Fitting a nanobody to a bacterial DNA methyltransferase

The surface this nanobody covers on a bacterial DNA methyltransferase consists of a helix and the loops on either side of it. The helix mixes acidic side chains with hydrophobic ones, while the loops offer prolines, glycines and exposed backbone. All structures and binding outcomes here come from computation, not experiment.

Target sequence: MDQEKTIGFSELVRSAVKRIPRGRVATYGQIAKLAGNPRAARGVVWILHSSSGKHGLPWHRVINSRGVIALKPGTGLEEQVMRLVDEGVRVEPGGRVDLKKYQWAD

Starting nanobody: QVQLQESGGGLVQAGGSLRLSCAASGSGFNPSIMGWYRQAPGKQREFVAISAGGRTKYAGSVKGRFTISRDNAKNTVYLQMNSLEPEDTAVYYCNVWDTKGYYWGQGTQVTVSA

Co-folded model of the target and the binder:
């Protein structure tokens, strides 16, 4: 494994995610692009899963490109929904968020 | 299949109270998210309350007046509505979410007269 690329990309992802404003959302692809690799959205998912708790990341503000929370019940869905609602983000049933209204204009 | 049955709606004077119930049926169904939404005539459906992961949240317009609760043994969620106002008049829908998708009830009418 290329440790230098992993450390560099992971840190850029965490930095970008920390910049998402309260009450806004970003897509995984948007974060990957900000971290210098627009094709690495799966890498963003992995980084958020593996390091959000340790770094206190607002991981709940990251959703898929269709504006949908991709987590399933029992895997963090409930927490993500509740954190977004607490910030004033409208979460429709099915986990849908209106990106036109809530997406971060980075 | 999952079926949702709302009950407890009706006509009430301003300042009054109602308790809505939403029972989920369909043997083996155990939703982790339950919520209440409402739709007034000519308006979009709006969020009212949600219960998920042992926590609750409310729309600002109902906070302090409405209380969501659950009876896990009966697979039922409730909405206690106090200090009702004419602006609370709407059809109230419950919604549940499980691993296969999400389901809506048919709605119960709440009418608050001045």
């Amino acid at each position: 494994m290329d440790q230098e690329k992993t450390i560099g990309f992971s840190e850029l992802v965490r930095s970008a995610v920390k910049r998402i404003p309260r009450g806004r959302v970003a897509t995984y692809g948007q974060i990957a692009k900000l971290a210098g690799n627009p094709r690495a959205a799966r890498g963003v998912v992995w980084i958020l899963h593996s390091s959000s708790g340790k770094h206190g990341l607002p991981w709940h503000r990251v959703i898929n490109s269709r504006g949908v929370i991709a987590l399933k019940p029992g895997t963090g869905l409930e927490e993500q929904v509740m954190r977004l609602v607490d910030e004033g983000v409208r979460v429709e049933p099915g986990g849908r968020v209106d990106l036109k209204k809530y997406q971060w204009a980075d | 299949q999952v079926q949702l049955q709302e009950s407890g709606g009706g006509l009430v004077q301003a300042g009054g109270s109602l308790r809505l119930s939403c029972a989920a049926s369909g043997s083996g169904f155990n939703p982790s998210i339950m919520g209440w939404y409402r739709q007034a005539p000519g308006k979009q459906r709006e969020f009212v309350a949600i219960s998920a992961g042992g926590r609750t949240k409310y729309a600002g317009s109902v906070k302090g007046r409405f209380t969501i609760s659950r009876d896990n043994a009966k697979n039922t969620v409730y909405l206690q509505m106090n200090s009702l106002e004419p602006e609370d008049t709407a059809v109230y829908y419950c919604n549940v979410w499980d691993t296969k998708g999400y389901y809506w009830g048919q709605g119960t009418q709440v009418t608050v007269s001045a």

Numbering runs sequentially along each chain, without an antibody scheme. At the start, the binder's S32 and I33 in CDR1 meet the helix around target E78. In CDR2, I50, A52 and R55 gather around target M82, while R55 and K57 form salt bridges with target E79 and D86, respectively. CDR3 and the framework's Y37 and W104 cover the loop around target P93. Each candidate is made from, and compared with, the best design so far, called the parent.

1. Y102L, in CDR3, is predicted to bind worse. The parent's tyrosine rests against target P93 and G94, whereas the leucine candidate cannot be placed reliably on the target. Leucine's shape may suit this turn poorly, but there are no new contacts to confirm that.

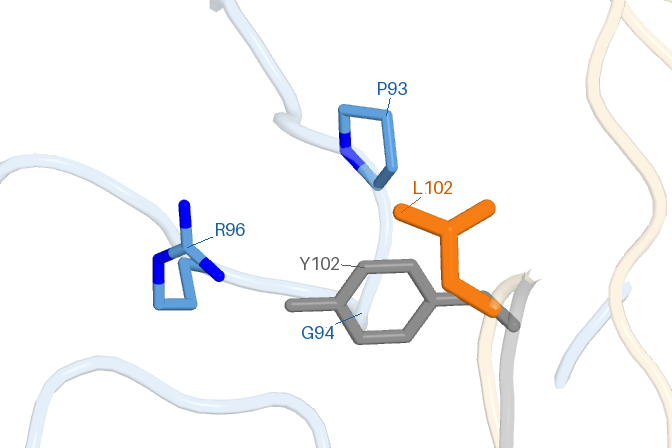
Y102L is overlaid on the parent's pose near target P93, G94 and R96, with the old side chain gray, the new one orange and target residues blue. The close-ups each come from a single predicted structure, whose polar contacts are dashed; the discussion ignores those that don't recur across predictions.

2. F29L and I33L in CDR1, together with Y102W, give a predicted loss. In the parent, F29 has no consistent partner, I33 touches target L77 and E78, and Y102 lies on the target's P93 loop. The candidate's binding position is uncertain, and the three effects cannot be separated.

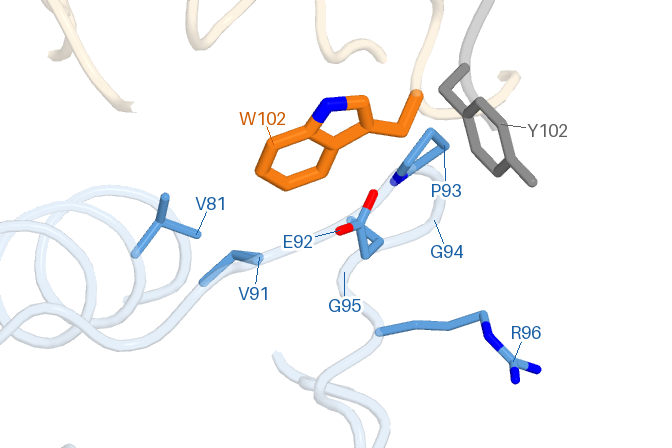
Y102W is shown with target V81 and the loop from V91 to R96.

3. With Y102T, predicted affinity increases, and this candidate becomes the parent. Threonine keeps the contact with target P93 and gives up G94. Elsewhere, binder R55 gains a salt bridge to target D86 and binder D98 meets target P73, while binder I33 leaves target E78. A small polar side chain may let the whole nanobody settle differently.

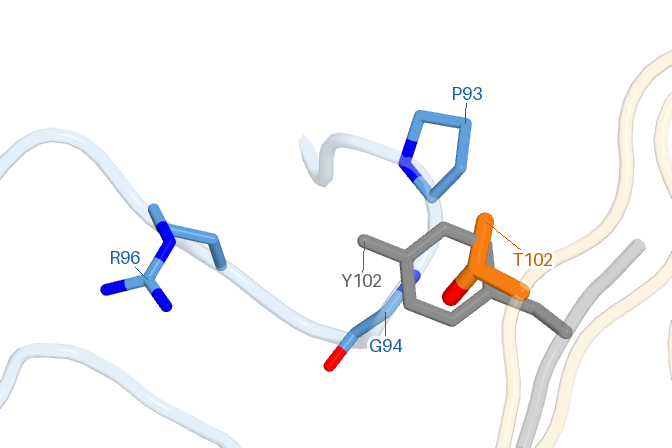
Y102T is shown beside target P93, G94 and R96.

4. R55K, in CDR2, leaves predicted affinity about the same, so the parent stays. Arginine bridges to target E79 and D86 and lies against M82, while lysine only grazes M82. The contacts do not explain why losing both bridges costs so little, though a positive charge near the acidic helix may be enough.

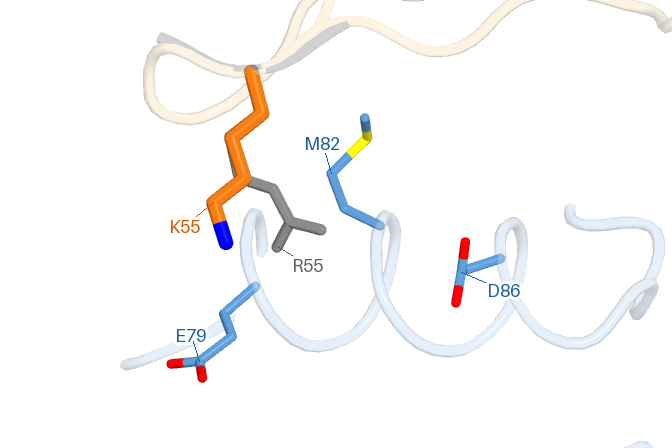
R55K is shown with target E79, M82 and D86.

5. K57Y, also in CDR2, makes the modelled interaction much weaker. The lysine lies along target V85 and pairs its charge with D86. Tyrosine puts a rigid, uncharged ring there, and no dependable pose emerges, perhaps because the ring fits badly against the helix.

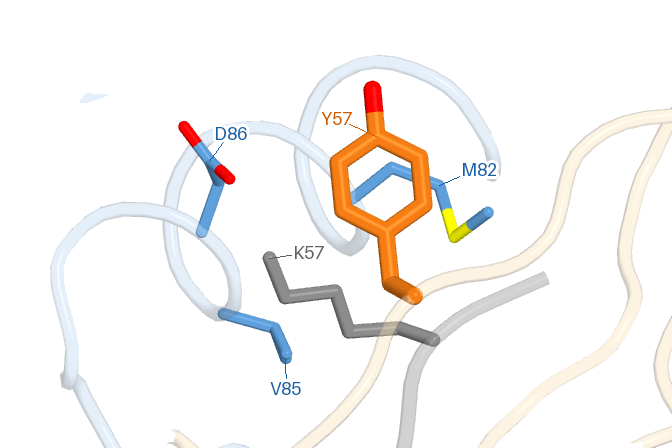
K57Y is shown with target M82, V85 and D86.

6. K57N combined with N95W and D98L in CDR3 is far inferior by the score. The original residues touch three parts of the target: V85 and D86, P93, and P73, respectively. With all three altered, the nanobody has no convincing placement, and this candidate alone cannot say which substitution is responsible.

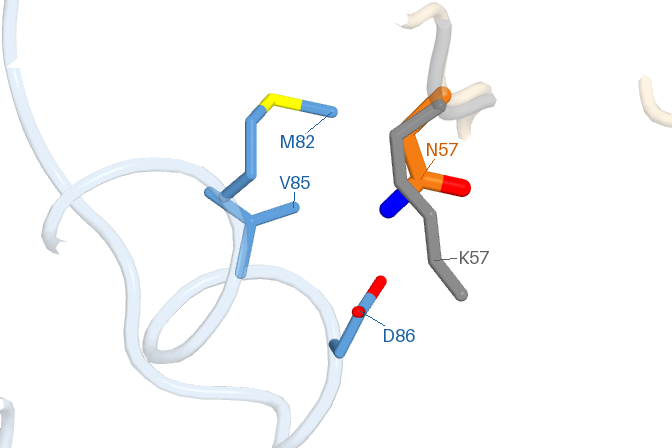
K57N is overlaid on the parent's pose beside target M82, V85 and D86.

7. Predicted affinity decreases with S32I in CDR1. Serine forms a hydrogen bond to target E78. Isoleucine still touches E78 and also reaches target P73, but its side chain cannot make that bond, and binder D98 loses its own contact with P73. A hydroxyl seems to serve this carboxylate better than extra hydrocarbon does.

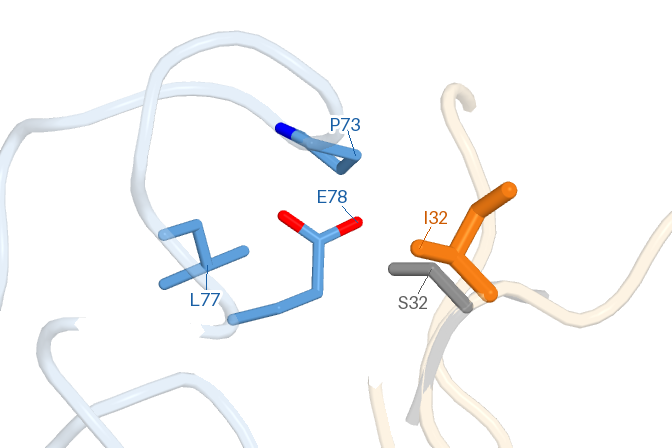
S32I is shown with target P73, L77 and E78.

8. N95I, at the base of CDR3, brings a large predicted loss. Asparagine sits against target P93, and with isoleucine the arrangement of the complex becomes uncertain. Hydrophobic groups usually pair well with a proline ring, so the trouble may be isoleucine's bulk and shape in a tight space.

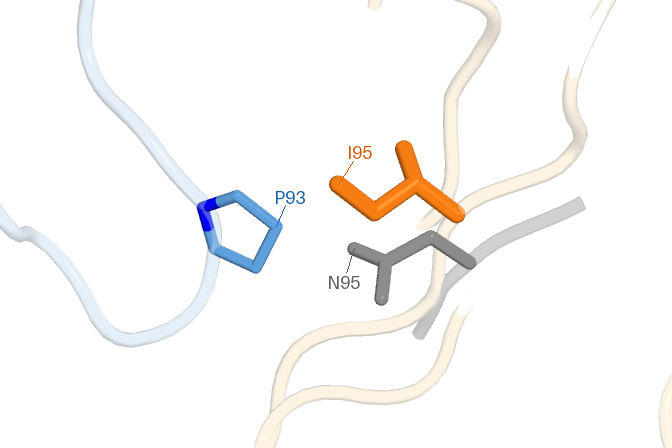
N95I is shown next to target P93.

9. K57N on its own is superior by the score and is carried forward. Asparagine stays against target V85 and replaces the salt bridge to D86 with a hydrogen bond, while binder R55 loses its bridge to target E79. A compact polar fit apparently matters more here than charge. The result also suggests that candidate 6 suffers from N95W, D98L or the combination of substitutions.

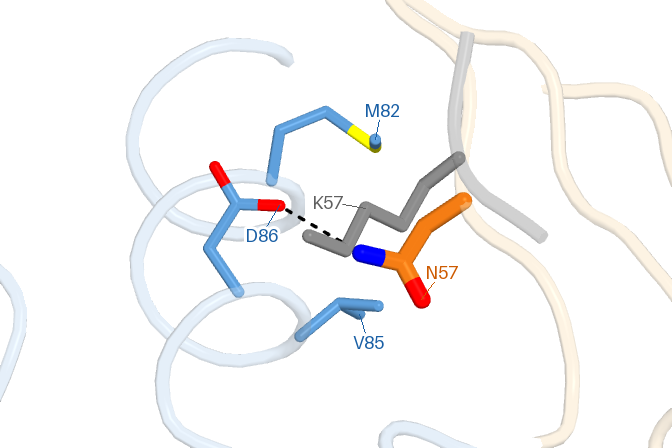
K57N is shown with target M82, V85 and D86.

10. The modelled interaction gets weaker with N57R. Arginine restores a salt bridge to target D86, keeps V85 and adds M82, so the contacts alone do not account for the loss. One possibility is that holding a long, flexible chain in place costs more than it returns.

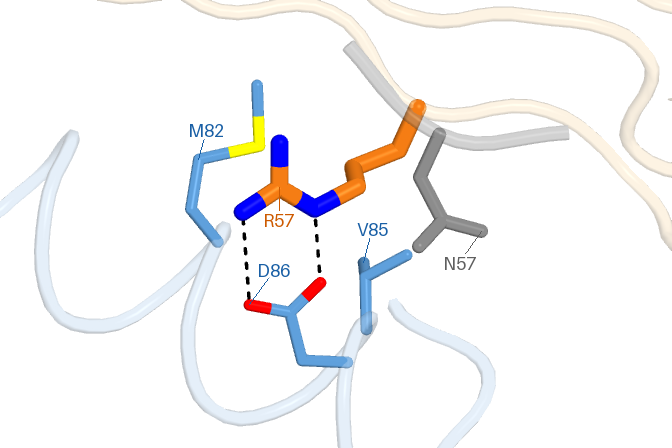
N57R is shown beside target M82, V85 and D86.

11. R55Q and T56L in CDR2, with D98N in CDR3, make a candidate predicted to bind far worse. Glutamine keeps target M82 but loses the salt bridge to D86, and binder position 56 only brushes M82 before and after. The new N98 has no steady hold on target P73, and binder S32 loses its hydrogen bond to target E78. Any of these losses could contribute.

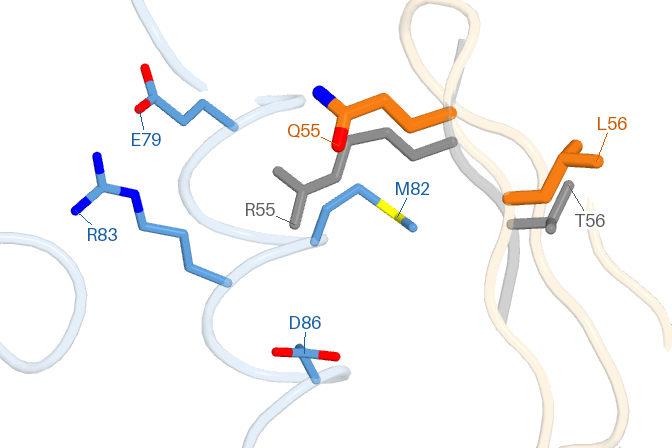
R55Q and T56L are shown with target E79, M82, R83 and D86.

12. N30S in CDR1, with N95V and K100M in CDR3, yields a predicted gain, and all three enter the parent. Binder position 30 still has no regular partner, valine takes over the contact with target P93, and methionine skims target P73 where lysine made no lasting contact. Nearby, binder Y37 gains a hydrogen bond to target E92, binder T99 gains one to the backbone of target L71, and binder W97 trades target L77 for V91. Valine, one carbon smaller than isoleucine, may fit where that residue does not, but no single substitution can take the credit.

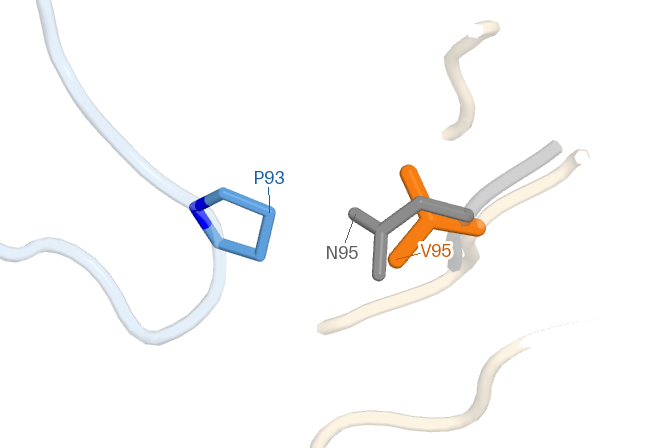
N95V is shown next to target P93.

13. With N57F, predicted affinity decreases sharply. Phenylalanine cannot reproduce asparagine's hydrogen bond to target D86, and the model finds no trustworthy placement. As with tyrosine, a ring seems ill suited to this spot, despite the hydrophobic target V85 beside it.

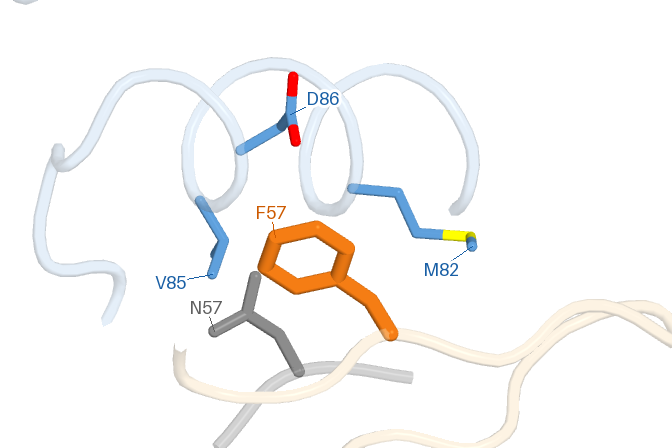
N57F is shown with target M82, V85 and D86.

14. I33Y, in CDR1, is far inferior by the score. In the current parent, isoleucine nestles against target L77 and V81, a good match of aliphatic surfaces. Tyrosine is longer and ends in a hydroxyl, so it may crowd that patch, although the candidate's pose is too uncertain to show this.

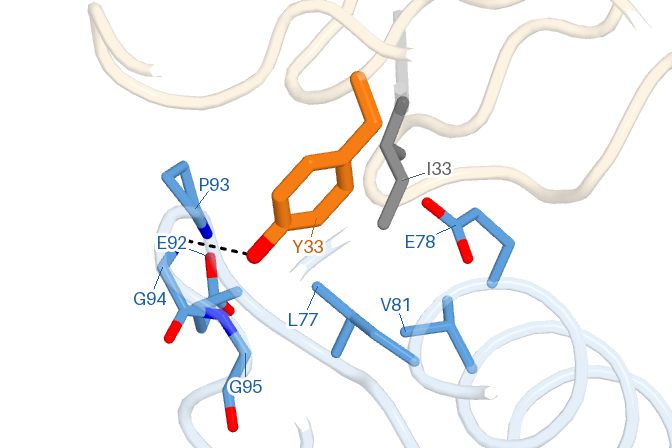
I33Y is shown with target L77, E78, V81 and the loop from E92 to G95.

15. S32I in CDR1, with G53F and N57Y in CDR2, produces a large predicted loss. The substitutions remove the side chains that hydrogen bond to target E78 and D86, and add a ring where glycine lightly touches E78. No reliable complex results. Isoleucine at 32 and tyrosine at 57 each fare poorly alone in earlier parents, so the part played by G53F is unknown.

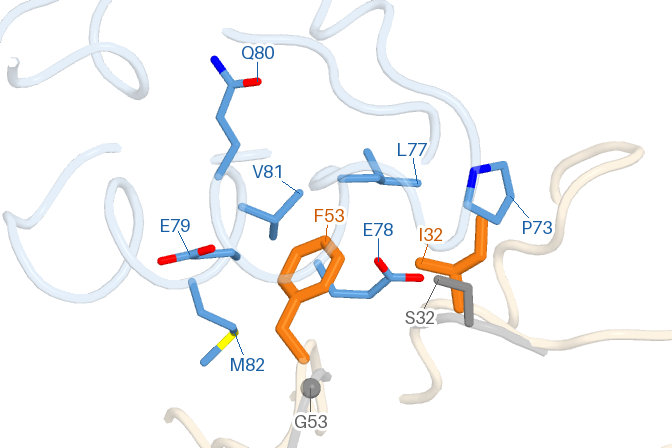
G53F and S32I are overlaid on the parent's pose near target P73 and L77 through M82.

16. R55D makes the modelled interaction much weaker. Arginine lies on target M82 and pairs with D86, while the aspartate candidate has no well-defined pose. Since lysine is tolerated here in an earlier parent, a likely cause is repulsion between the new negative charge and target E79 and D86.

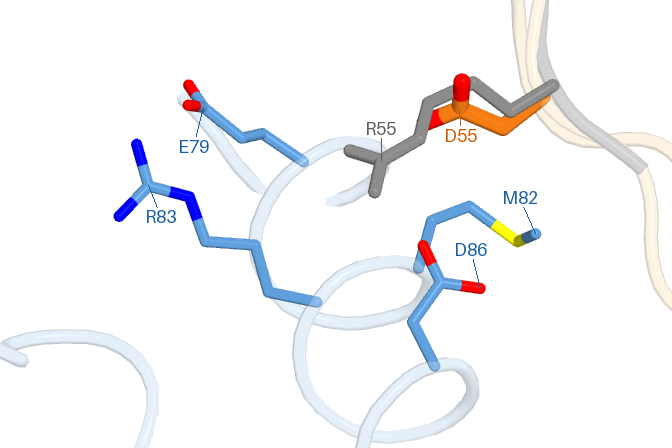
R55D is overlaid on the parent's pose beside target E79, M82, R83 and D86.

The best design overall is candidate 12, which carries N30S, K57N, N95V, K100M and Y102T. It is predicted to bind far better than the start, with moderate confidence in the modelled interface.

Final sequence: QVQLQESGGGLVQAGGSLRLSCAASGSGFSPSIMGWYRQAPGKQREFVAISAGGRTNYAGSVKGRFTISRDNAKNTVYLQMNSLEPEDTAVYYCVVWDTMGTYWGQGTQVTVSA

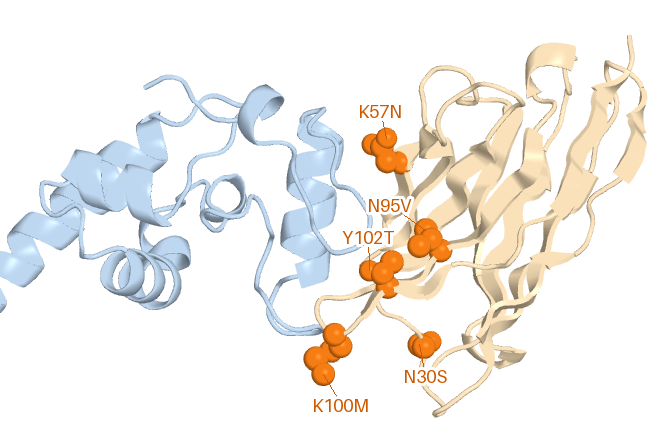
The final complex is shown with the target pale blue, the binder pale orange and the side chains that differ from the start as orange spheres.

Along the target's helix, the predictions favor polar partners for the acids and compact packing between them. Binder position 32 does well with serine bonded to target E78, and position 57 with asparagine bonded to target D86, ahead of lysine or arginine. Position 55 appears to want a positive charge. Binder I33 covers target L77 and V81, while binder I50 and A52, neither of them varied, cover target M82.

At the loops, the predictions favor small side chains around target P93: threonine at binder position 102, which in the final model bonds to the backbone of target G94, and valine at 95, though valine is tested only alongside other substitutions. The binder's unchanged Y37, W97 and W104 surround the same proline, and its T99 holds the backbone of target L71. The choices to avoid, by these predictions, are aromatic rings at binder positions 33 and 57, a negative charge at 55, isoleucine at 32 or 95, and leucine at 102.